# Nanobody design review: an archaeal AP2 domain-containing protein

The target is an AP2 domain-containing protein from unclassified Euryarchaeota.

Target sequence: MELGCGMRAMTVKGREYLYVWHYETRDGRRKQMYDYVGPAGDADARRRAGEALEAYTRRAVDEARRRLQASRIAAMAAGR

Starting nanobody, numbered sequentially rather than by an antibody scheme: QVQLQESGGGLVQPGGSLRLSCTASESDVTIVSMGWYRQISGKERELVARIEALGPRIDYSDSVKGRFTITRDNTKNTVYLQMNSLKRGDTAVYYCNADYLSPRRPGEIWGQGTQVTVSS

The two are predicted to dock like this:
Amino acid sequence: MELGCGMRAMTVKGREYLYVWHYETRDGRRKQMYDYVGPAGDADARRRAGEALEAYTRRAVDEARRRLQASRIAAMAAGR
Amino acid sequence: QVQLQESGGGLVQPGGSLRLSCTASESDVTIVSMGWYRQISGKERELVARIEALGPRIDYSDSVKGRFTITRDNTKNTVYLQMNSLKRGDTAVYYCNADYLSPRRPGEIWGQGTQVTVSS
């Protein structure tokens, strides 16, 4: 399981463009996905990035919790 | 604006080797991953190998693990697929694929494909 998200800045001709990345499962594989959030100097873009990072992090934590529960159930089923 | 230049395909005998290459040519984009897919005649297209440019992940299909190796040139937006121990079942059109970022949106592009034929 890959958990994670982050910010990535892309610079073109002296301008910075902010993305937030996260992993999704596509075709049975984890794939790094990118969401554009705005130019780097824009306070609204930085706010949107923070909100996206929080949302992706919460989703990853929820997924990890579900996998832990599934592992516990599988161990119980194996006769423990 | 992004273009992929593929090369390296051809005819080879079973047990032989080929090396495919793919270069993404473009300014003003950032390549975030590149890889190879193939279409065996009569079948749907499948992943062969994929490597992230901005992260640590490398993926291989089970059918090629241990025989094929994908590598990336960090400075040239180029990936290579070394195909060793080729089998007749590896005969297919191989397509390069790249994911990229442009100034305000992500994008994806496919190469035109290169034929690999494994036959005696």
């Amino acid at each position: 399981m890959e958990l994670g998200c982050g910010m990535r800045a892309m610079t073109v001709k002296g301008r910075e463009y902010l993305y937030v990345w996260h992993y999704e499962t596509r075709d049975g594989r984890r794939k790094q996905m990118y969401d554009y959030v705005g130019p780097a100097g824009d306070a609204d873009a930085r706010r949107r990035a923070g909100e996206a990072l929080e949302a992706y992090t919460r989703r990853a934590v929820d997924e990890a919790r579900r996998r832990l529960q599934a592992s516990r159930i599988a161990a119980m089923a194996a006769g423990r | 604006q992004v273009q992929l230049q593929e090369s390296g395909g051809g005819l080879v005998q079973p047990g032989g080797s080929l090396r495919l290459s793919c270069t993404a040519s473009e300014s003003d984009v950032t390549i975030v991953s590149m890889g190879w897919y193939r279409q065996i005649s009569g079948k749907e297209r499948e992943l062969v190998a994929r490597i992230e440019a901005l992260g640590p992940r490398i993926d291989y299909s089970d059918s090629v693990k241990g025989r094929f190796t994908i590598t990336r040139d960090n400075t040239k937006n180029t990936v290579y697929l070394q195909m060793n121990s080729l089998k007749r079942g590896d005969t297919a059109v191989y397509y390069c694929n790249a994911d990229y970022l442009s100034p305000r949106r992500p994008g994806e592009i496919w190469g035109q494909g290169t034929q690999v034929t494994v036959s005696s």

All structures and changes in binding described here are predictions, not measurements.

## 1. E52K, D59W and P103L

In the binder's CDR2, E52 hydrogen-bonds to target Y23 and D59 grazes target R29 and R30, while P103 in CDR3 rests against target Y17. With all three replaced, the modelled interface deteriorates sharply, leaving no reliable pose. Removing two acids and adding a lysine may be costly beside such basic residues, though the lost proline could also matter.

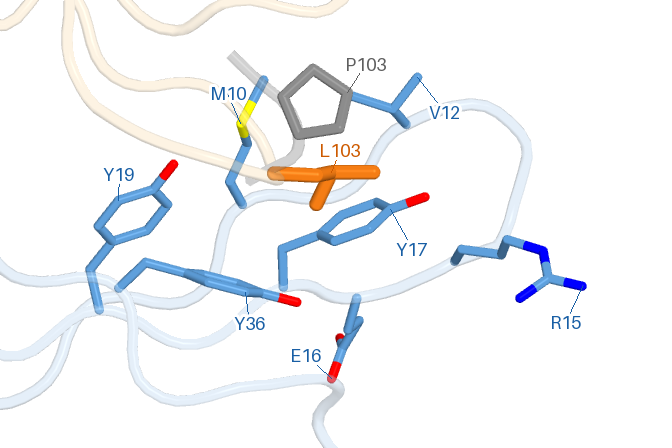
P103L overlaid on the earlier pose near target V12, Y17 and Y19, with the old side chain gray, the new one orange and target residues blue. The close-ups each come from a single predicted structure, whose polar contacts are dashed; the text goes by what most predictions agree on, which may be fewer bonds.

## 2. S102F and R105I

Binder residues S102 and R105, both in CDR3, make backbone hydrogen bonds to target Y19. The predicted effect is strongly negative, and the variant cannot be placed with confidence. A swap need not break a backbone bond directly, so these hydrophobic side chains may instead crowd or reshape the loop.

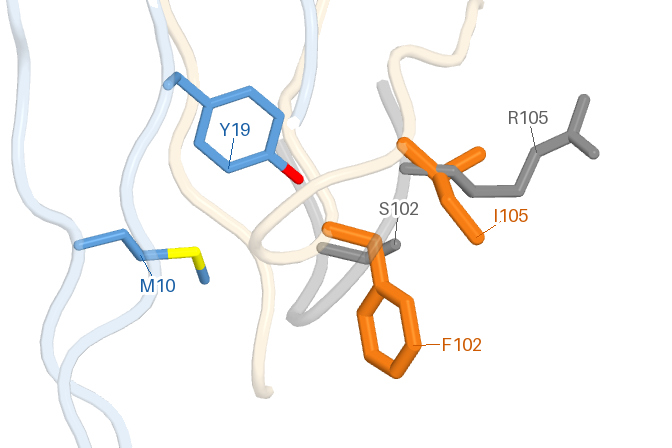
S102F and R105I overlaid on the earlier pose, beside target M10 and Y19.

## 3. V32P, L54H and P106V

The binder's V32 in CDR1 lies against target Y34. L54 in CDR2 leans on target R8 and bonds to it through the backbone, and P106 in CDR3 only brushes target Y19 and Y34. The modelled interface improves, and this variant becomes the current lead, carrying all three swaps forward.

P32 keeps the Y34 contact, H54 hydrogen-bonds to R8, and V106 settles against Y19, Y34 and D35. Elsewhere, binder T30, R50 and E52 gain packing with target M10, K31 and Q32 respectively, while binder R105 loses its bond to Y19. Fuller nonpolar coverage of the tyrosines is a plausible benefit, but no single swap can take the credit.

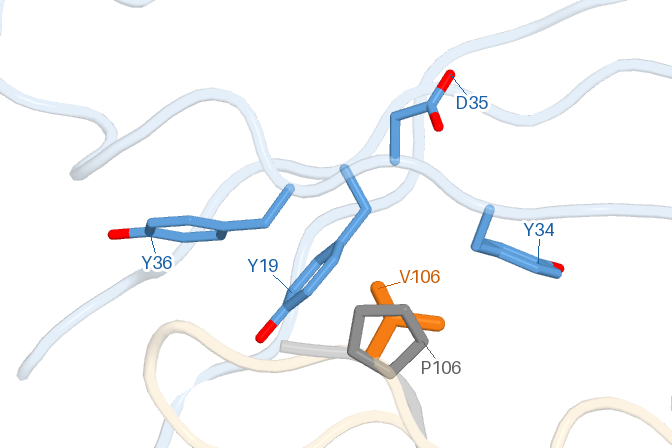
P106V with target Y19, Y34, D35 and Y36.

## 4. D99Q and L101P

Within the binder's CDR3, D99 forms a salt bridge with target K31, and L101 nestles against target Y19 and Y34. Changing both has a large negative predicted effect, with no dependable pose. Glutamine gives up the charge, while proline shortens the hydrophobic reach and constrains the backbone; either could be responsible.

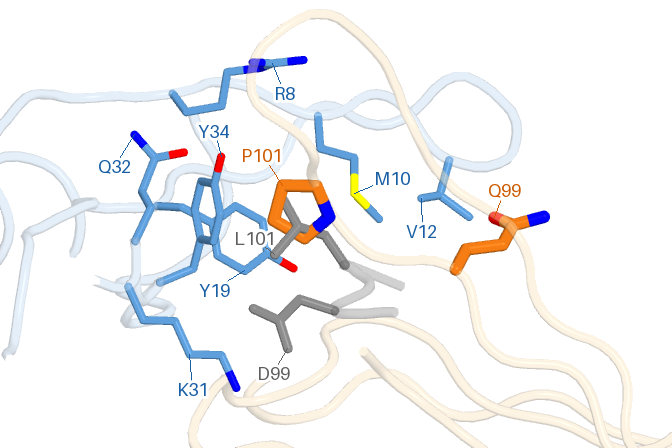
L101P and D99Q with target Y19, K31 and Y34.

## 5. R57H and D99S

Binder R57 in CDR2 makes a salt bridge with target E2, lies along target Y23 and R30, and bonds to the R30 backbone. Binder D99 pairs with target K31. The modelled interface holds about level, and the current lead stays.

H57 only skims R30, S99 has no steady partner, and binder R50 loses its packing with K31. A new salt bridge from binder D59 to target R29 may compensate. Neither original salt bridge appears indispensable in this combination.

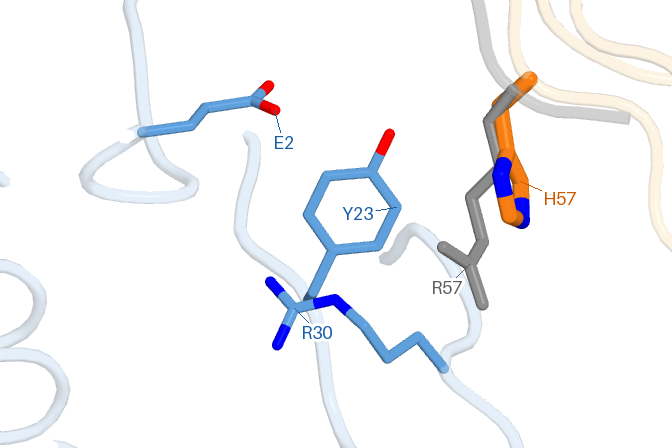
R57H with target E2, Y23 and R30.

## 6. R50T, L101Q and R104K

The binder's R50 in CDR2 presses against target K31 despite their like charges. In CDR3, L101 covers target Y19 and Y34, and R104 lies against target Y17 and Y36. Here the modelled interface deteriorates severely, and no trustworthy pose emerges. Any relief from repulsion may be outweighed by making position 101 polar and losing arginine's flat guanidinium group, which suits aromatic rings.

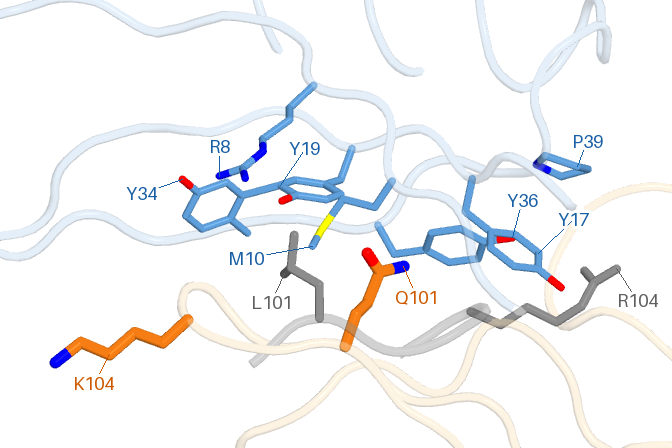
L101Q and R104K with target Y17, Y19, Y34 and Y36.

## 7. D99H

This variant changes only binder D99, the salt-bridge partner of target K31. The predicted effect is strongly negative, with the pose left uncertain. Lost charge alone is an incomplete explanation, since serine was tolerated here alongside R57H. The larger histidine ring probably fits poorly near K31.

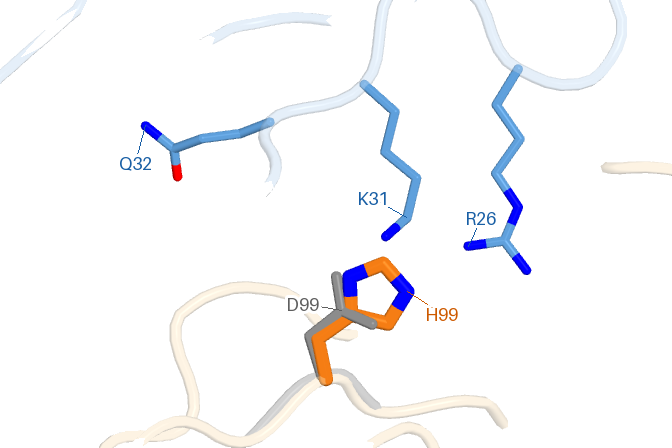
D99H overlaid on the earlier pose, near target R26, K31 and Q32.

## 8. T30Y, D59N and R105Y

Binder T30 in CDR1 sits against target M10. The other two positions are peripheral: binder D59 just reaches target R30, and binder R105 skims target Y19 and Y36. The modelled interface deteriorates greatly, without a credible pose. Tyrosine may be too large beside M10, or the lost acid may matter, but the swaps cannot be separated.

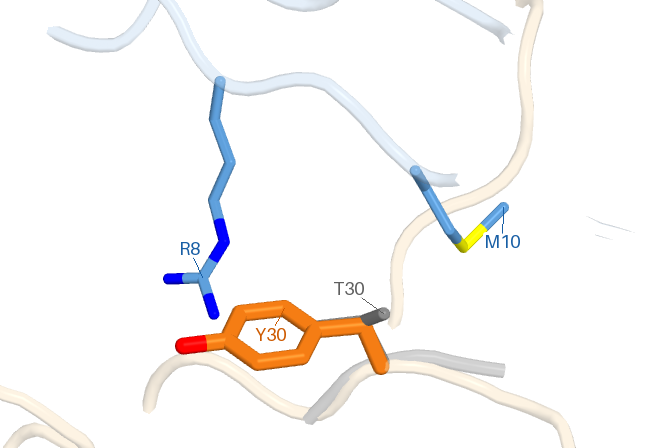
T30Y overlaid on the earlier pose, beside target R8 and M10.

## 9. P32L, R104Y and V106P

All three binder positions meet target tyrosines: P32 touches Y34, R104 touches Y17 and Y36, and V106 touches Y19 and Y34 as well as D35. The predicted effect is heavily negative, and the binder finds no convincing placement. Position 106 reverts to a proline that made little contact before, so simultaneous disruption across the aromatic patch is a likely cause.

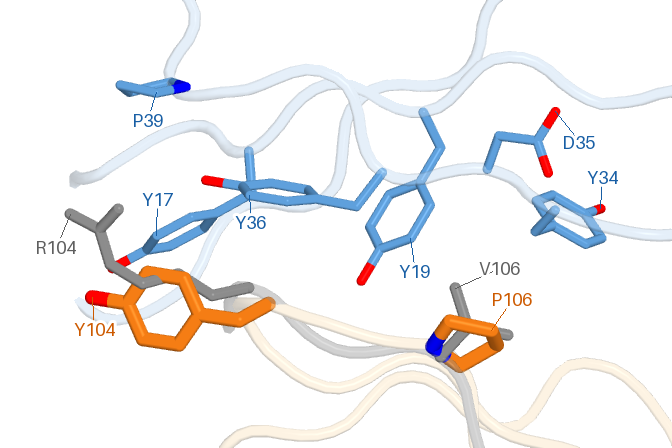
R104Y and V106P with target Y17, Y19, Y34 and Y36.

## 10. R57L, D99G and R104N

These swaps replace binder R57, which spans target E2, Y23 and R30; D99, paired with target K31; and R104, against target Y17 and Y36. A steep deterioration of the modelled interface follows, with no reliable pose. Variant 5 tolerated other changes at 57 and 99, which casts some suspicion on the short N104, although glycine could also loosen CDR3.

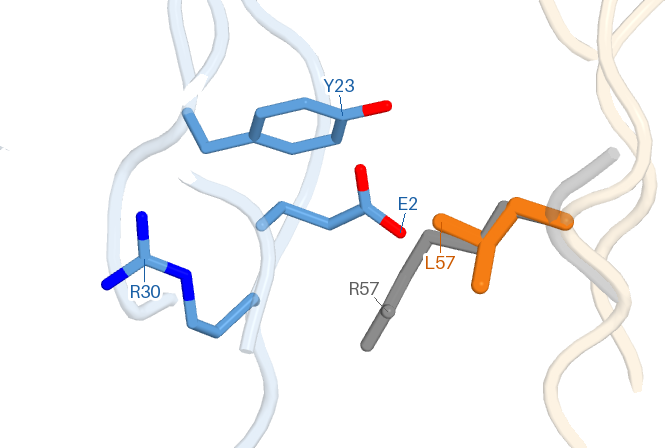
R57L overlaid on the earlier pose, with target E2, Y23 and R30.

## 11. V29I, R57K and R104I

The binder's V29 in CDR1 has only glancing contact with target M10. Its R57 engages target E2, Y23 and R30, and its R104 meets target Y17 and Y36. The predicted effect is negative by a wide margin, and the pose is unresolved. The first two swaps are chemically conservative, so branched isoleucine at 104 is a reasonable but unproven suspect.

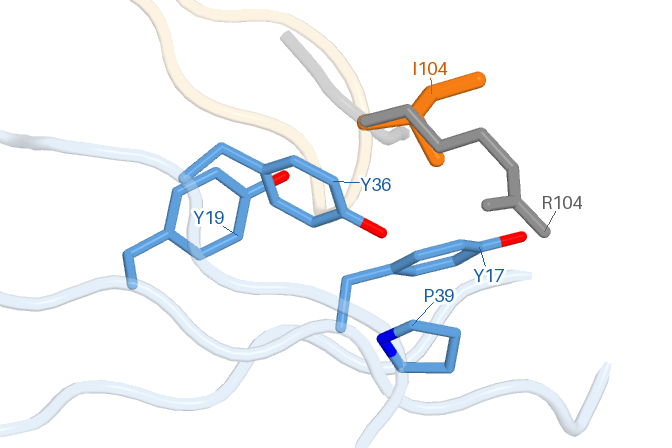
R104I overlaid on the earlier pose, near target Y17, Y19 and Y36.

## 12. E52I and D99E

Binder E52 hydrogen-bonds to target Y23 and lies against target Q32, while binder D99 pairs with target K31. The modelled interface deteriorates drastically, leaving no firm placement. Isoleucine cannot make a side-chain hydrogen bond, and glutamate, although still acidic, may be too long for position 99.

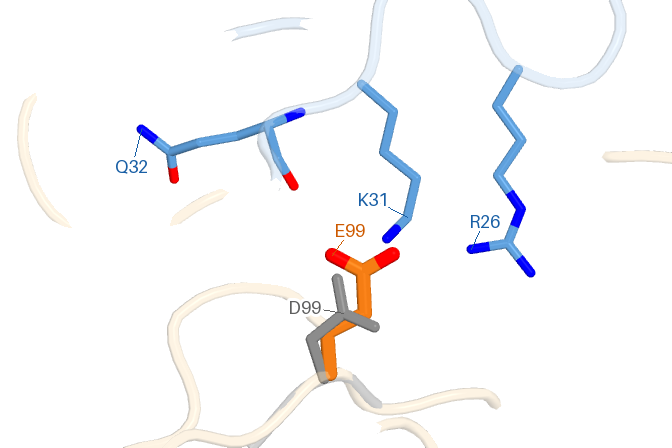
D99E overlaid on the earlier pose, with target R26, K31 and Q32.

## 13. R50W and R104W

Tryptophan replaces two binder arginines: R50 beside target K31, and R104 against target Y17 and Y36. The result is a large negative predicted effect and no dependable pose. Tryptophan can in principle pair well with lysine or tyrosine, but its rigid bulk may not fit where a flexible arginine does.

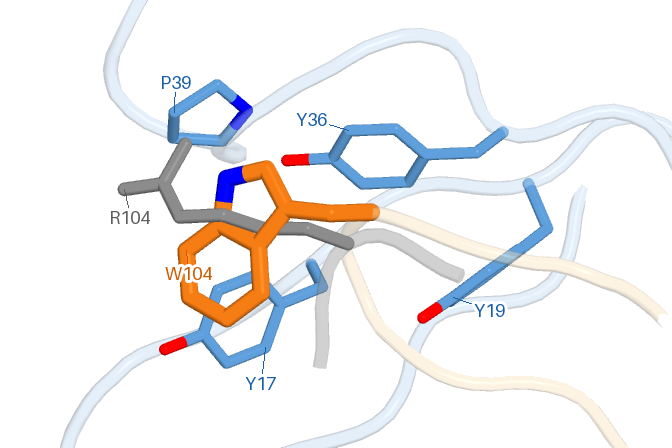
R104W overlaid on the earlier pose, near target Y17, Y19 and Y36.

## 14. D28T

Binder D28 in CDR1 rests against target V12. With threonine there, the modelled interface deteriorates, and the current lead is retained. The binder adopts a different pose, in which T28 merely brushes target Y34. Aspartate may help orient the binder, as it paired with target K13 in the starting design, but the current lead's contacts do not explain the shift.

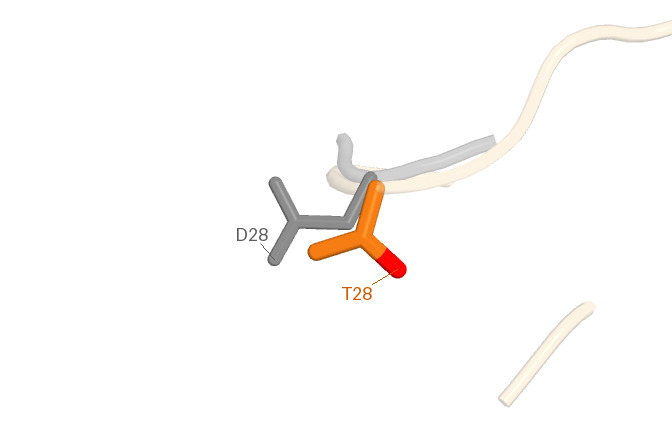
D28T with the old binder overlaid on the new pose, where no target residue is close enough to be drawn.

## 15. T30I and R57H

The binder's T30 contacts target M10, and its R57 reaches target E2, Y23 and R30. The predicted effect is positive, so both swaps enter the current lead.

I30 now lies against target R8 as well as M10. H57 gives up the E2 salt bridge and hydrogen-bonds to Y23, while binder E52 switches from Y23 to the backbone of target Q32. Binder H54 gains packing and a hydrogen bond with target W21. Isoleucine plausibly suits methionine and the aliphatic stem of arginine, but CDR2's contacts also rearrange, and neither swap is tested alone.

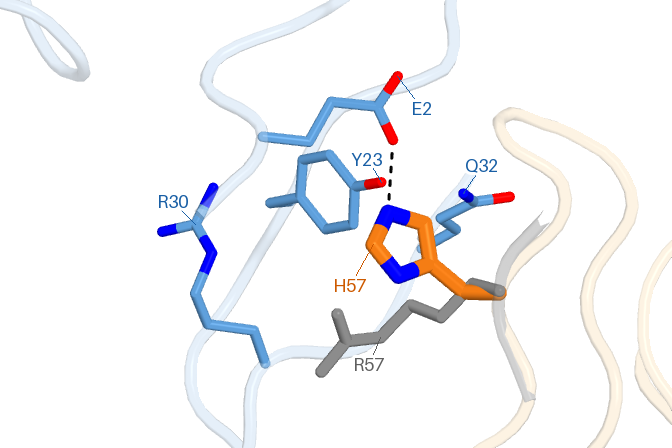
R57H with target E2, Y23, R30 and Q32.

## 16. S102E, R105Y and V106W

In the binder's CDR3, S102 bonds through its backbone to target Y19, and R105 grazes target Y19 and Y36. V106 fits against target Y19, Y34, D35 and Y36. The modelled interface deteriorates sharply, with no credible pose. Tryptophan may overfill the space that valine occupies, and glutamate puts a charge close to the tyrosine patch.

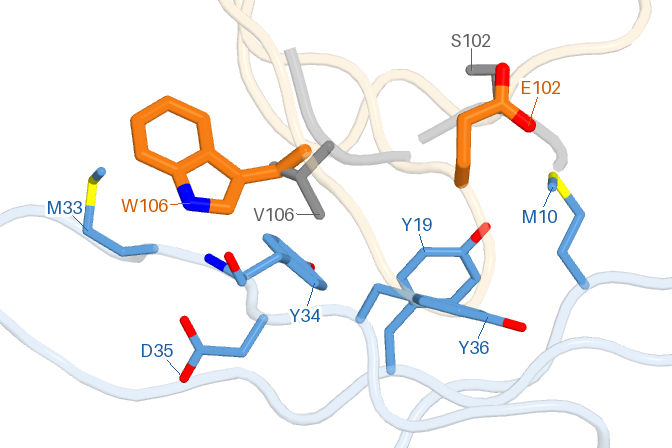
V106W and S102E overlaid on the earlier pose, with target Y19, Y34, D35 and Y36.

## 17. G55P

Binder G55 in CDR2 makes only faint contact with target E2. On its own, this swap improves the modelled interface and is carried into the current lead.

P55 rests against target W21, and binder H57 gains packing and a hydrogen bond with target R30. Binder H54 loses its W21 contacts and its packing with target Q32. Proline probably helps by offering a nonpolar ring to the tryptophan and by stiffening the loop.

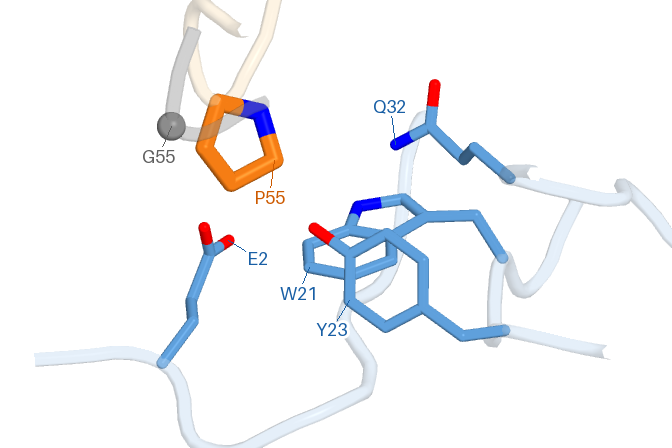
G55P with target E2, W21, Y23 and Q32.

## 18. E52F, P55G and R104G

Binder E52 lies against target Q32 and bonds to its backbone, P55 meets target W21, and R104 contacts target Y17 and Y36. The predicted effect is severely negative, and no reliable pose remains. P55G undoes a favorable swap, and the other two remove a hydrogen-bonding group and a side chain covering tyrosines, so the losses probably compound.

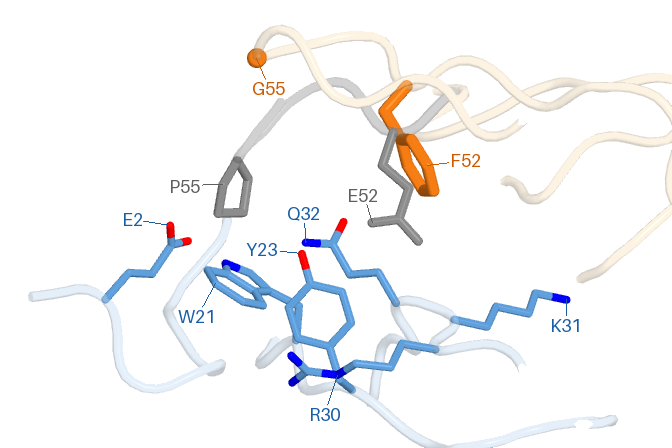
E52F and P55G with target W21, Y23 and Q32.

## 19. I30T, D99G and S102E

The binder's I30 touches target R8 and M10, D99 pairs with target K31, and S102 makes a backbone bond to target Y19. The modelled interface deteriorates greatly, and the placement is uncertain. Threonine at 30 was compatible with earlier leads, so the two CDR3 swaps are the likelier cause.

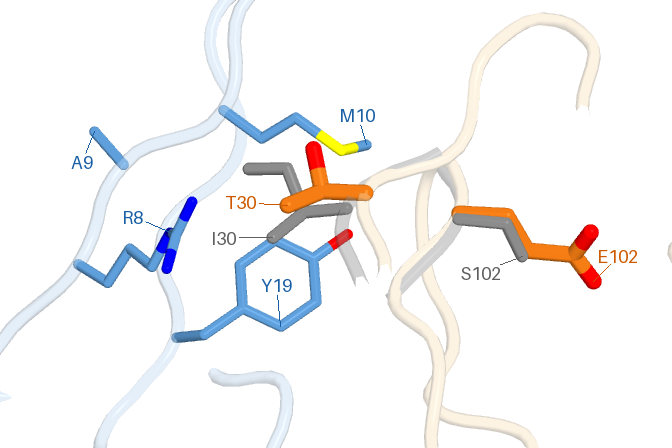
I30T and S102E with target R8, M10 and Y19.

## What the predictions favor for this target

The best design is variant 17, which carries T30I, V32P, L54H, G55P, R57H and P106V. Its predicted interface is confident and far better than the starting one.

Final sequence: QVQLQESGGGLVQPGGSLRLSCTASESDVIIPSMGWYRQISGKERELVARIEAHPPHIDYSDSVKGRFTITRDNTKNTVYLQMNSLKRGDTAVYYCNADYLSPRRVGEIWGQGTQVTVSS

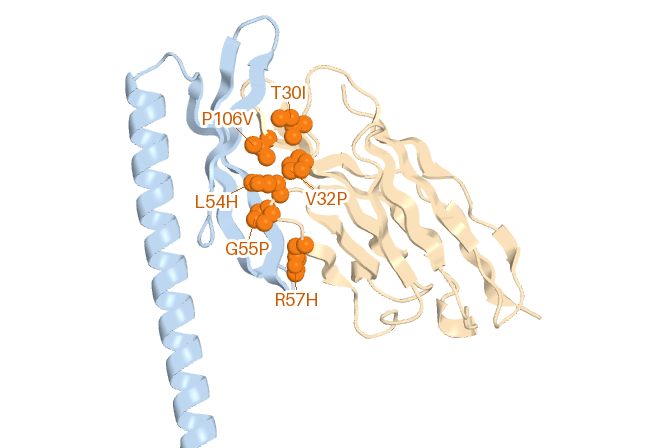
The final complex, with the target pale blue, the binder pale orange and side chains that differ from the start as orange spheres.

The predictions favor modestly sized nonpolar side chains over the aromatic and hydrophobic parts of the target's strands. Binder P32, L101, P103 and V106 together cover target Y17, Y19, Y34 and Y36, while I30 meets target R8 and M10. Proline at binder position 55, against target W21, is the only gain traced to one swap. Binder R104 beside target Y17 and Y36, and the small S102 at target Y19, are worth keeping: every variant replacing either fares far worse, though always with other swaps present.

The target's basic stretch favors acidic and polar partners. Binder D59, D99 and E108 pair with target R29, K31 and R26 respectively. Binder E52 and H54 hydrogen-bond to target Q32, and H57 to target R30. Framework residues L47 and Y60 also engage target R29.

The clearest swaps to avoid are D99H and D28T, each unfavorable alone. Position 99 appears to need a short side chain, with aspartate the safest choice. On weaker, combined evidence, the predictions also disfavor hydrophobic or basic residues at binder position 52, and large aromatics at 30, 50, 102 and 104 to 106.